# Nanobody mutations at the interface with a DUF6922 domain-containing protein

The target is a DUF6922 domain-containing protein from the Microgenomates group.

Target sequence: MALPKFLQPCFPSYNVKNLDRNLDRKLIITEILNYGTERDLGWLTKTYSKKDLEQVLSKPEKGVWLKDVLAYWQKILGLKINRNDFQKAILDIHPHF

Starting nanobody, numbered sequentially along the chain: QVQLVETGGGLVQPGGSLKLSCAASGSVSGFVSRGWYRQAPGKQRELVATMMGGYTINSEDSVKGRFTISRDNAKNTVYLQMNSLKPEDTAVYYCNAYSPERGAEEYWGQGTQVTVSS

The two are predicted to dock like this:
């Protein structure tokens, strides 16, 4: 089950043709919440339930999240992400000086 | 430069209805989420209803079935239809918008007063 081509900008390291909505759901939800346009998020909301989104955000993928983005979606969905899990999920984009 | 302006607040009797509007001004594209929050005197600001990608994604339990969030993309405006109003709904209502561009910016309006009083 292929993803719509308009989602391609959310997946710079993948061809959306090769992603599966069920097998790759954690990746798909994560990338679209991090980088998606309103259109992309509209597709996400129509494709996955609120519970699906909550499951992914409650156990966020390590090292891939933008901090302010993860904090925002936590608030909007009314989630309380474990503090250690939240911190481990954050992408470190600042080199250590 | 983004400015959110709420309108439609006012004084209404219990059981009445109001429709709040929040228009965004400026060169605005890229809002991915919109929402309404409220703050009653002496209380913390609380979520009322929020949208993700144009769909309602969360709503506070005490307003479910009475309040509906909606939008008009052509007018860059989000609405809150408030029905069956109760004195407990008295608060300043704030609209919120979120854009992931330029550092994940959250935008807030100045608020509009809603007073439900007999």

All structures and binding effects here are computed rather than measured, and may be mistaken.

## CDR1 and CDR2 along target residues E38 to K50

Round 1 combines F31P in CDR1 with G53I in CDR2, which seems to strongly disfavor complex formation relative to the starting design. Originally, binder F31 grazes target E38, and binder G53 lies just beside target E38, L41 and G42. The variant cannot be placed reliably. Proline may distort its loop, or isoleucine may crowd the target helix. The starting sequence remains the working design.

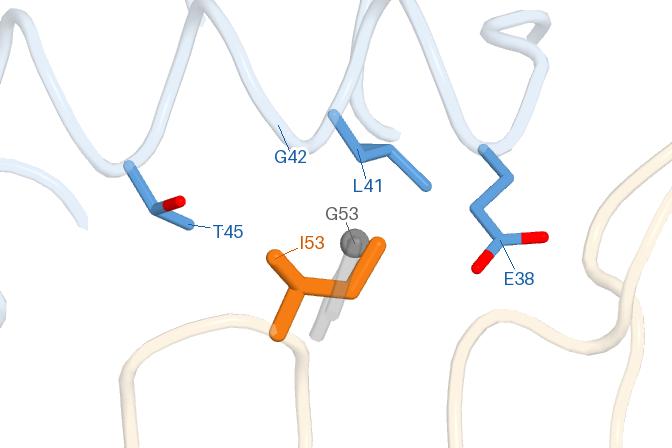
G53I near target E38, L41, G42 and T45, with the old side chain in gray, the new one in orange and target residues in blue. Only one of the repeated predictions is pictured each time, with dashes for its possible hydrogen bonds; the discussion ignores those that don't recur across predictions.

Round 2 makes F31L alone, and predicted affinity is neither gained nor lost. Leucine, like phenylalanine, only brushes target E38, so the ring appears to contribute little. The mutation is not kept.

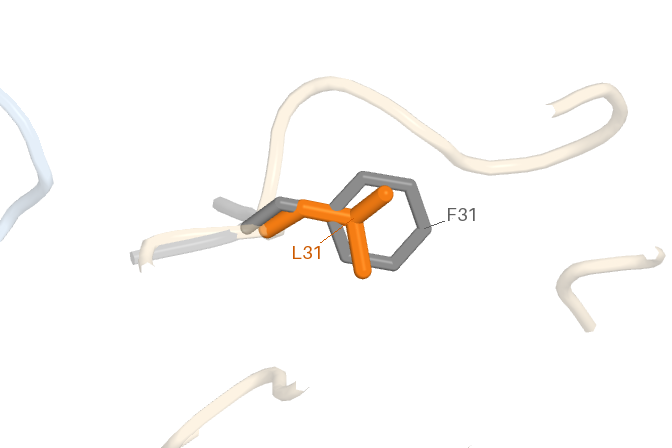
F31L, with no target residue close enough to be drawn.

Round 3 pairs V32E with M52H and is expected to weaken binding. Binder V32 rests against target T37, E38, L41 and W73, whereas glutamate makes only a glancing contact with target Y72. At binder position 52, histidine keeps target L41 and W73 and hydrogen-bonds to Y72, but gives up L33 and L53. The nanobody moves, and its S33 loses a hydrogen bond to target Y72. Polar groups probably suit this largely hydrophobic patch poorly, and the pair is dropped.

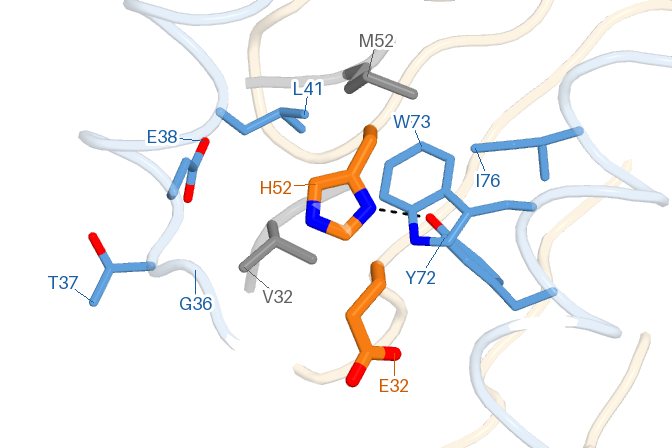
M52H and V32E near target E38, L41, Y72 and W73.

In round 4, the N58S variant is predicted to bind about as effectively as the working design. Binder N58 hydrogen-bonds to target K50 and the backbone of I76, while the shorter serine has no consistent partner. New hydrogen bonds from binder G54 and Y55 to target T45 may compensate. N58 stays.

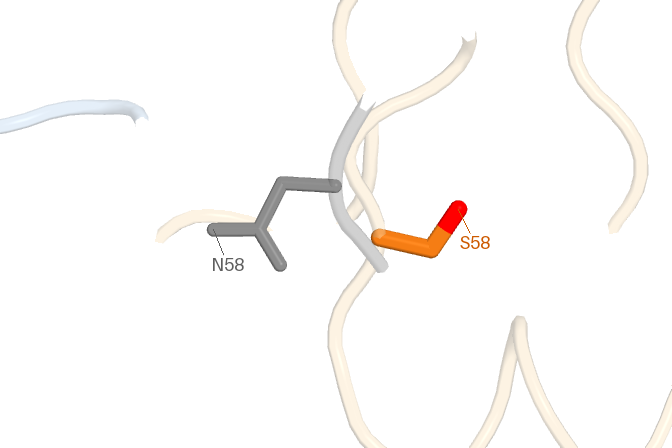
N58S, with the old binder superposed on the new pose and no target residue near enough to show.

In round 5, under F31R and I57N, modelled binding is severely impaired. No dependable placement emerges, although arginine could in principle pair with the nearby target E38. Binder I57 normally lies against target K50 and L77, a contact for which polar asparagine may be a poor substitute. Either mutation could be responsible, and both are discarded.

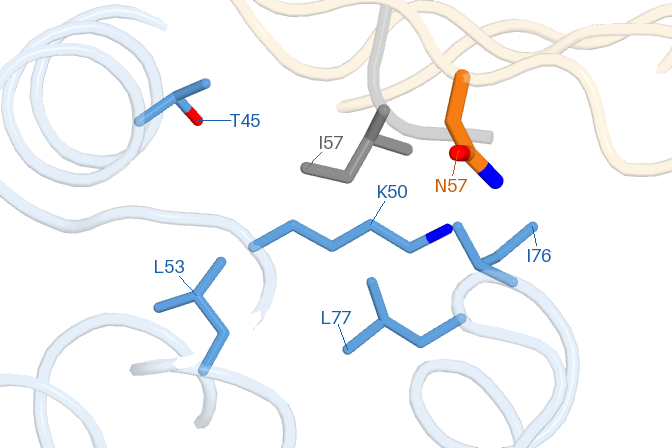
I57N near target K50, I76 and L77, with the variant superposed on the earlier design's pose.

## CDR2 and CDR3 along target residues T45 to L77

Round 6 introduces I57V and, in CDR3, Y98R, which together seem to greatly disfavor complex formation. Valine, one carbon shorter than isoleucine, only skims target K50, I76 and L77. Arginine still lies against target Y72, as binder Y98 does, but replaces a ring with a flexible, charged chain. Binder V32, S33 and M52 also lose contacts. Neither mutation is retained.

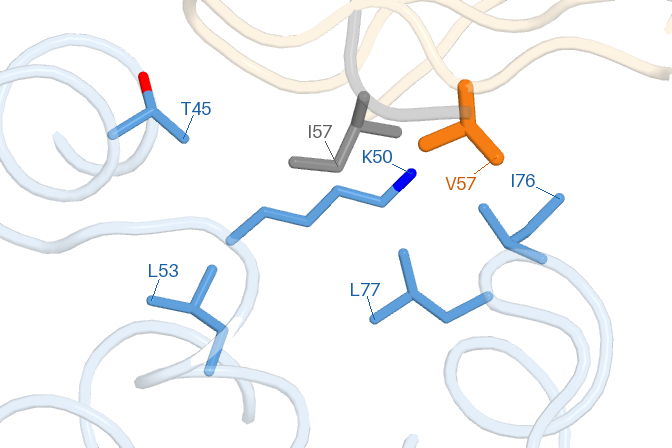
I57V near target K50, I76 and L77.

Round 7 tests G53T with Y98M, and predicted affinity is lost. Threonine meets target G42 and makes a backbone hydrogen bond to T45, while methionine reaches target W73 as well as Y72. Binder M52 meanwhile leaves target L33, L41 and L53. This exchange of contacts does not clearly explain the decline, and the working design stands.

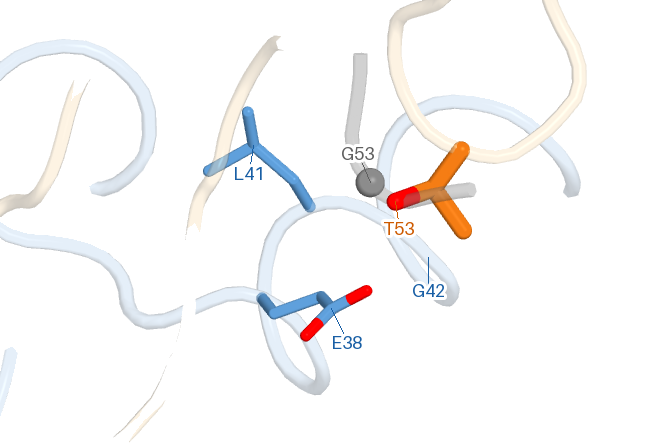
G53T near target E38, L41 and G42.

Round 8 makes the single mutation Y98H, which is expected to weaken binding sharply. With tyrosine, this position lies against target Y72; with histidine, the complex has no trustworthy model. The smaller, more polar ring is probably a poor match for the surface around target V69, Y72 and W73. It is rejected.

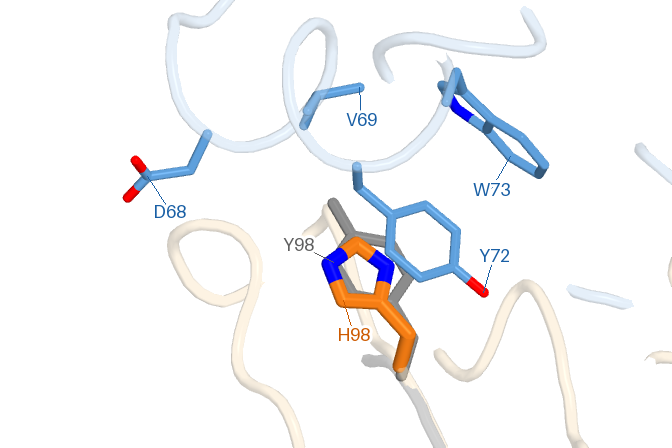
Y98H near target D68, V69, Y72 and W73.

In round 9, the variant carrying G54E and Y98F is predicted to be a stronger binder. Binder G54 only grazes target E38, whereas E54 makes a backbone hydrogen bond to target T45 and lies along K46, whose charge complements its own. Phenylalanine, lacking tyrosine's hydroxyl, contacts target V69 and W73 in addition to Y72. Binder Y55 also gains hydrogen bonds to the target backbone at Y48 and S49. The credit cannot be divided, and both mutations enter the working design.

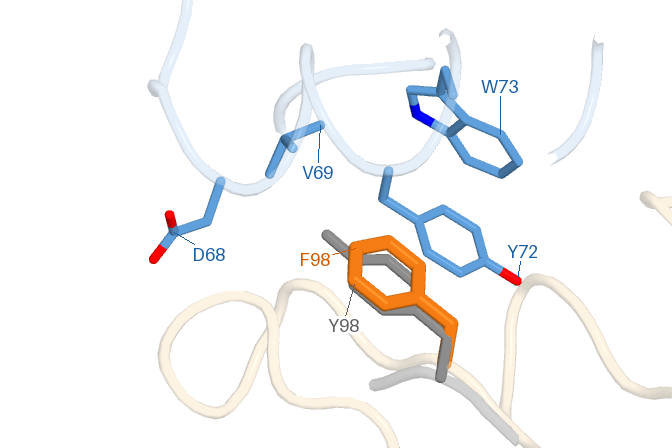
Y98F near target D68, V69, Y72 and W73.

In round 10, under M52P and Y55L, modelled binding is preserved. Binder position 52 keeps target W73 and trades L77 for I76. Leucine at 55 retains target T45 and K50 but loses S49, L53 and tyrosine's hydrogen bonds to the target backbone. Those bonds appear dispensable in this pairing, and nonpolar contact may suffice. The pair is not adopted.

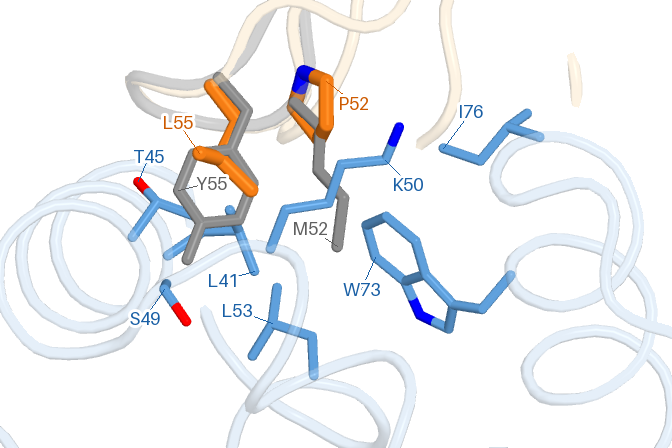
Y55L and M52P near target T45, K50, W73 and I76.

## CDR3 and CDR1 around target G36 and Y72

Round 11 introduces P100L, which seems to favor complex formation relative to the working design. Binder P100 sits at the fringe of target N34, G36 and V69. Leucine settles against all three and reaches Y35 too, probably because its longer nonpolar side chain covers surface that proline leaves open. Elsewhere, binder M52 regains target L41 and binder F98 loses target W73. L100 is carried forward.

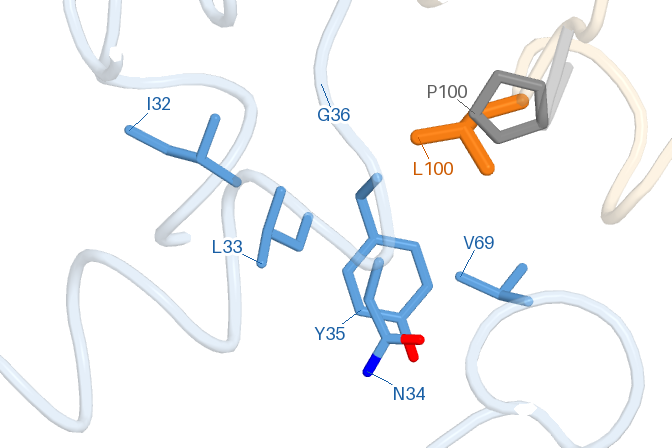
P100L near target N34, Y35, G36 and V69.

Round 12 applies F98V and L100S, and much predicted affinity is lost. Valine keeps target Y72 but no longer reaches V69. Serine exchanges leucine's broad contact for a hydrogen bond to the backbone of target G36. Binder S33 and E106 also lose their packing with target Y72. Shrinking both side chains likely leaves too little nonpolar surface buried, and F98 and L100 stay.

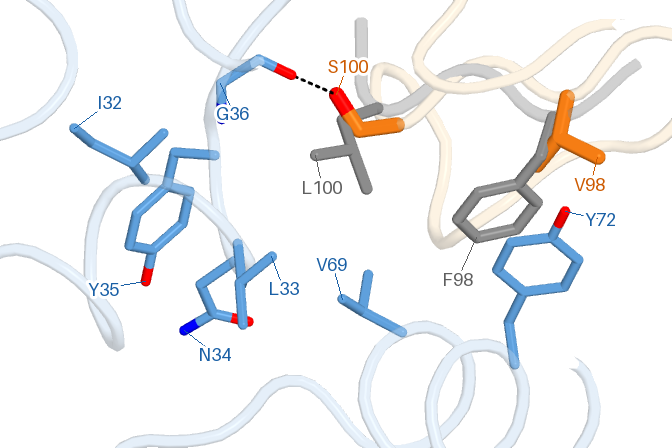
L100S and F98V near target N34, Y35, G36, V69 and Y72.

Round 13 combines S33L with the reversion F98Y and is expected to weaken binding greatly. Leucine touches target Y72 and W73 but cannot make serine's hydrogen bond to Y72. Tyrosine at 98 loses target V69, and the salt bridge from binder E106 to target K75 disappears. Added bulk, the restored hydroxyl or both may disturb the fit around target Y72. Neither mutation is kept.

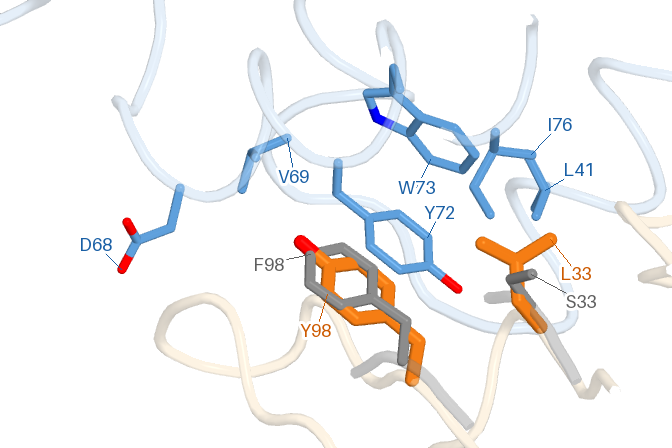
S33L and F98Y near target V69, Y72 and W73.

In round 14, the S33R variant is predicted to be a far weaker binder. Binder S33 sits against target Y72 and hydrogen-bonds to it, while the arginine variant finds no credible docking arrangement. Together with the leucine result, this suggests that the site has little room for a large side chain. Serine stays.

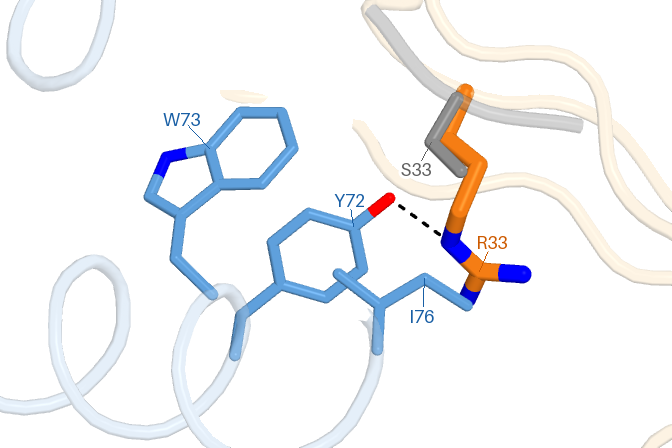
S33R near target Y72, W73 and I76.

## CDR contacts around target E38 and L77

In round 15, under R34M and I57L, modelled binding is improved. In the working design, binder R34 forms a salt bridge with target E38; methionine makes no lasting contact with the target. E38 instead gains hydrogen bonds from the binder's F31 backbone and framework N73, which may offset the loss. Leucine at 57 keeps isoleucine's contacts with target I76 and L77 and adds K50, perhaps because it branches farther from the backbone. Neither mutation is tested alone, and both join the working design.

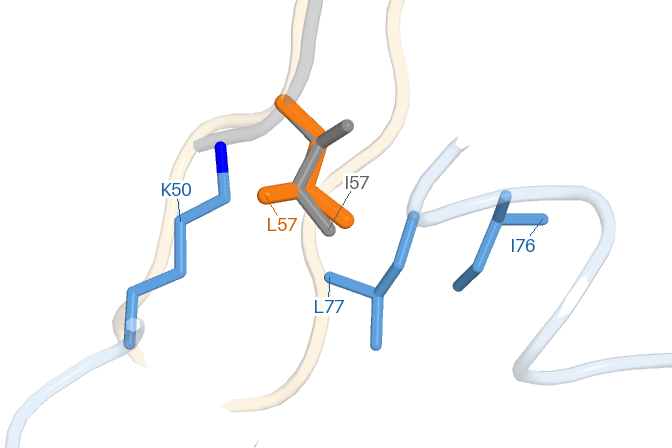
I57L near target K50, I76 and L77.

Round 16 pairs G53F with F98L, which seems to strongly disfavor complex formation. Binder G53 lies just off target L41, G42 and T45, and binder F98 contacts target V69, Y72 and W73. The variant's position on the target is unresolved. A ring at 53 may collide with the helix, and leucine at 98 may miss aromatic interactions. Both are discarded.

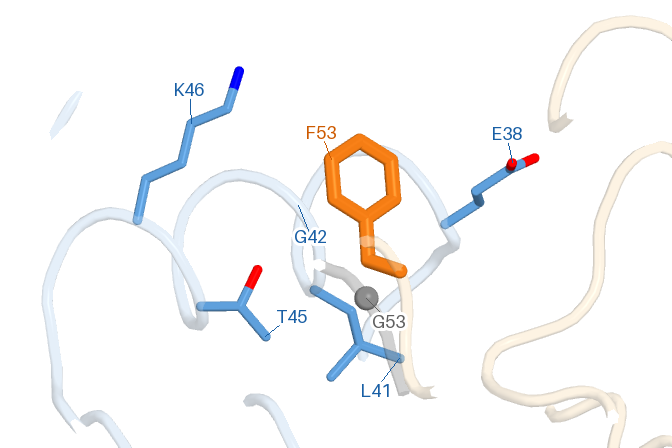
G53F near target E38, L41, G42, T45 and K46.

## The whole interface

The best design is the round 15 variant, carrying R34M, G54E, I57L, Y98F and P100L. It is predicted to bind far better than the starting nanobody, with a confidently modelled interface.

Final sequence: QVQLVETGGGLVQPGGSLKLSCAASGSVSGFVSMGWYRQAPGKQRELVATMMGEYTLNSEDSVKGRFTISRDNAKNTVYLQMNSLKPEDTAVYYCNAFSLERGAEEYWGQGTQVTVSS

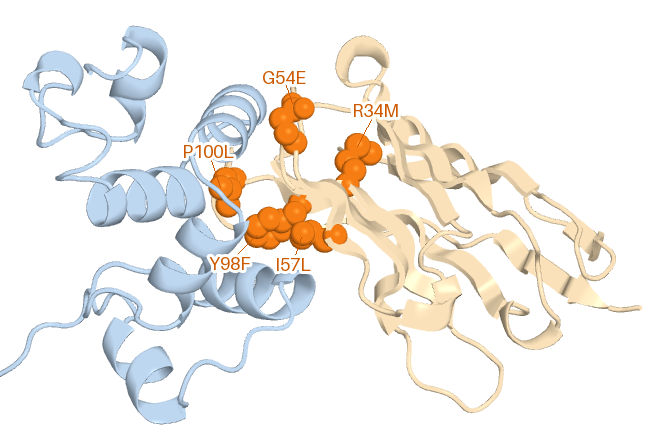
The final complex, with the target in pale blue, the binder in pale orange and side chains that differ from the start as orange spheres.

The predictions favor nonpolar coverage of the target's helical surface. Binder F98 lies against target V69, Y72 and W73, and L100 covers target N34 to G36 and V69. Single mutations support leucine over proline at 100 and argue against histidine at 98. Every variant with something other than phenylalanine or tyrosine at 98 fares worse, though most carry a second mutation. Binder V32 and M52 cover target L41 and W73, and L57 meets target K50, I76 and L77. Nonpolar side chains appear preferable at all three, with enough reach at 57.

Polar contacts complete the model: binder S33 and N96 with target Y72, binder E106 with target K75, binder R71 and N73 with target E38, and the binder E54 backbone with target T45. Of these positions, 33 most clearly seems to need a small side chain. Binder Y55 lies along target T45 to L53, though leucine there is tolerated alongside M52P, as are leucine at 31 and serine at 58 individually.

The predictions argue against bulk at binder position 33, polar or charged replacements at 32, 52 and 57, and shrinking 98 and 100 together. They also favor leaving G53 alone, although that evidence comes entirely from paired mutations.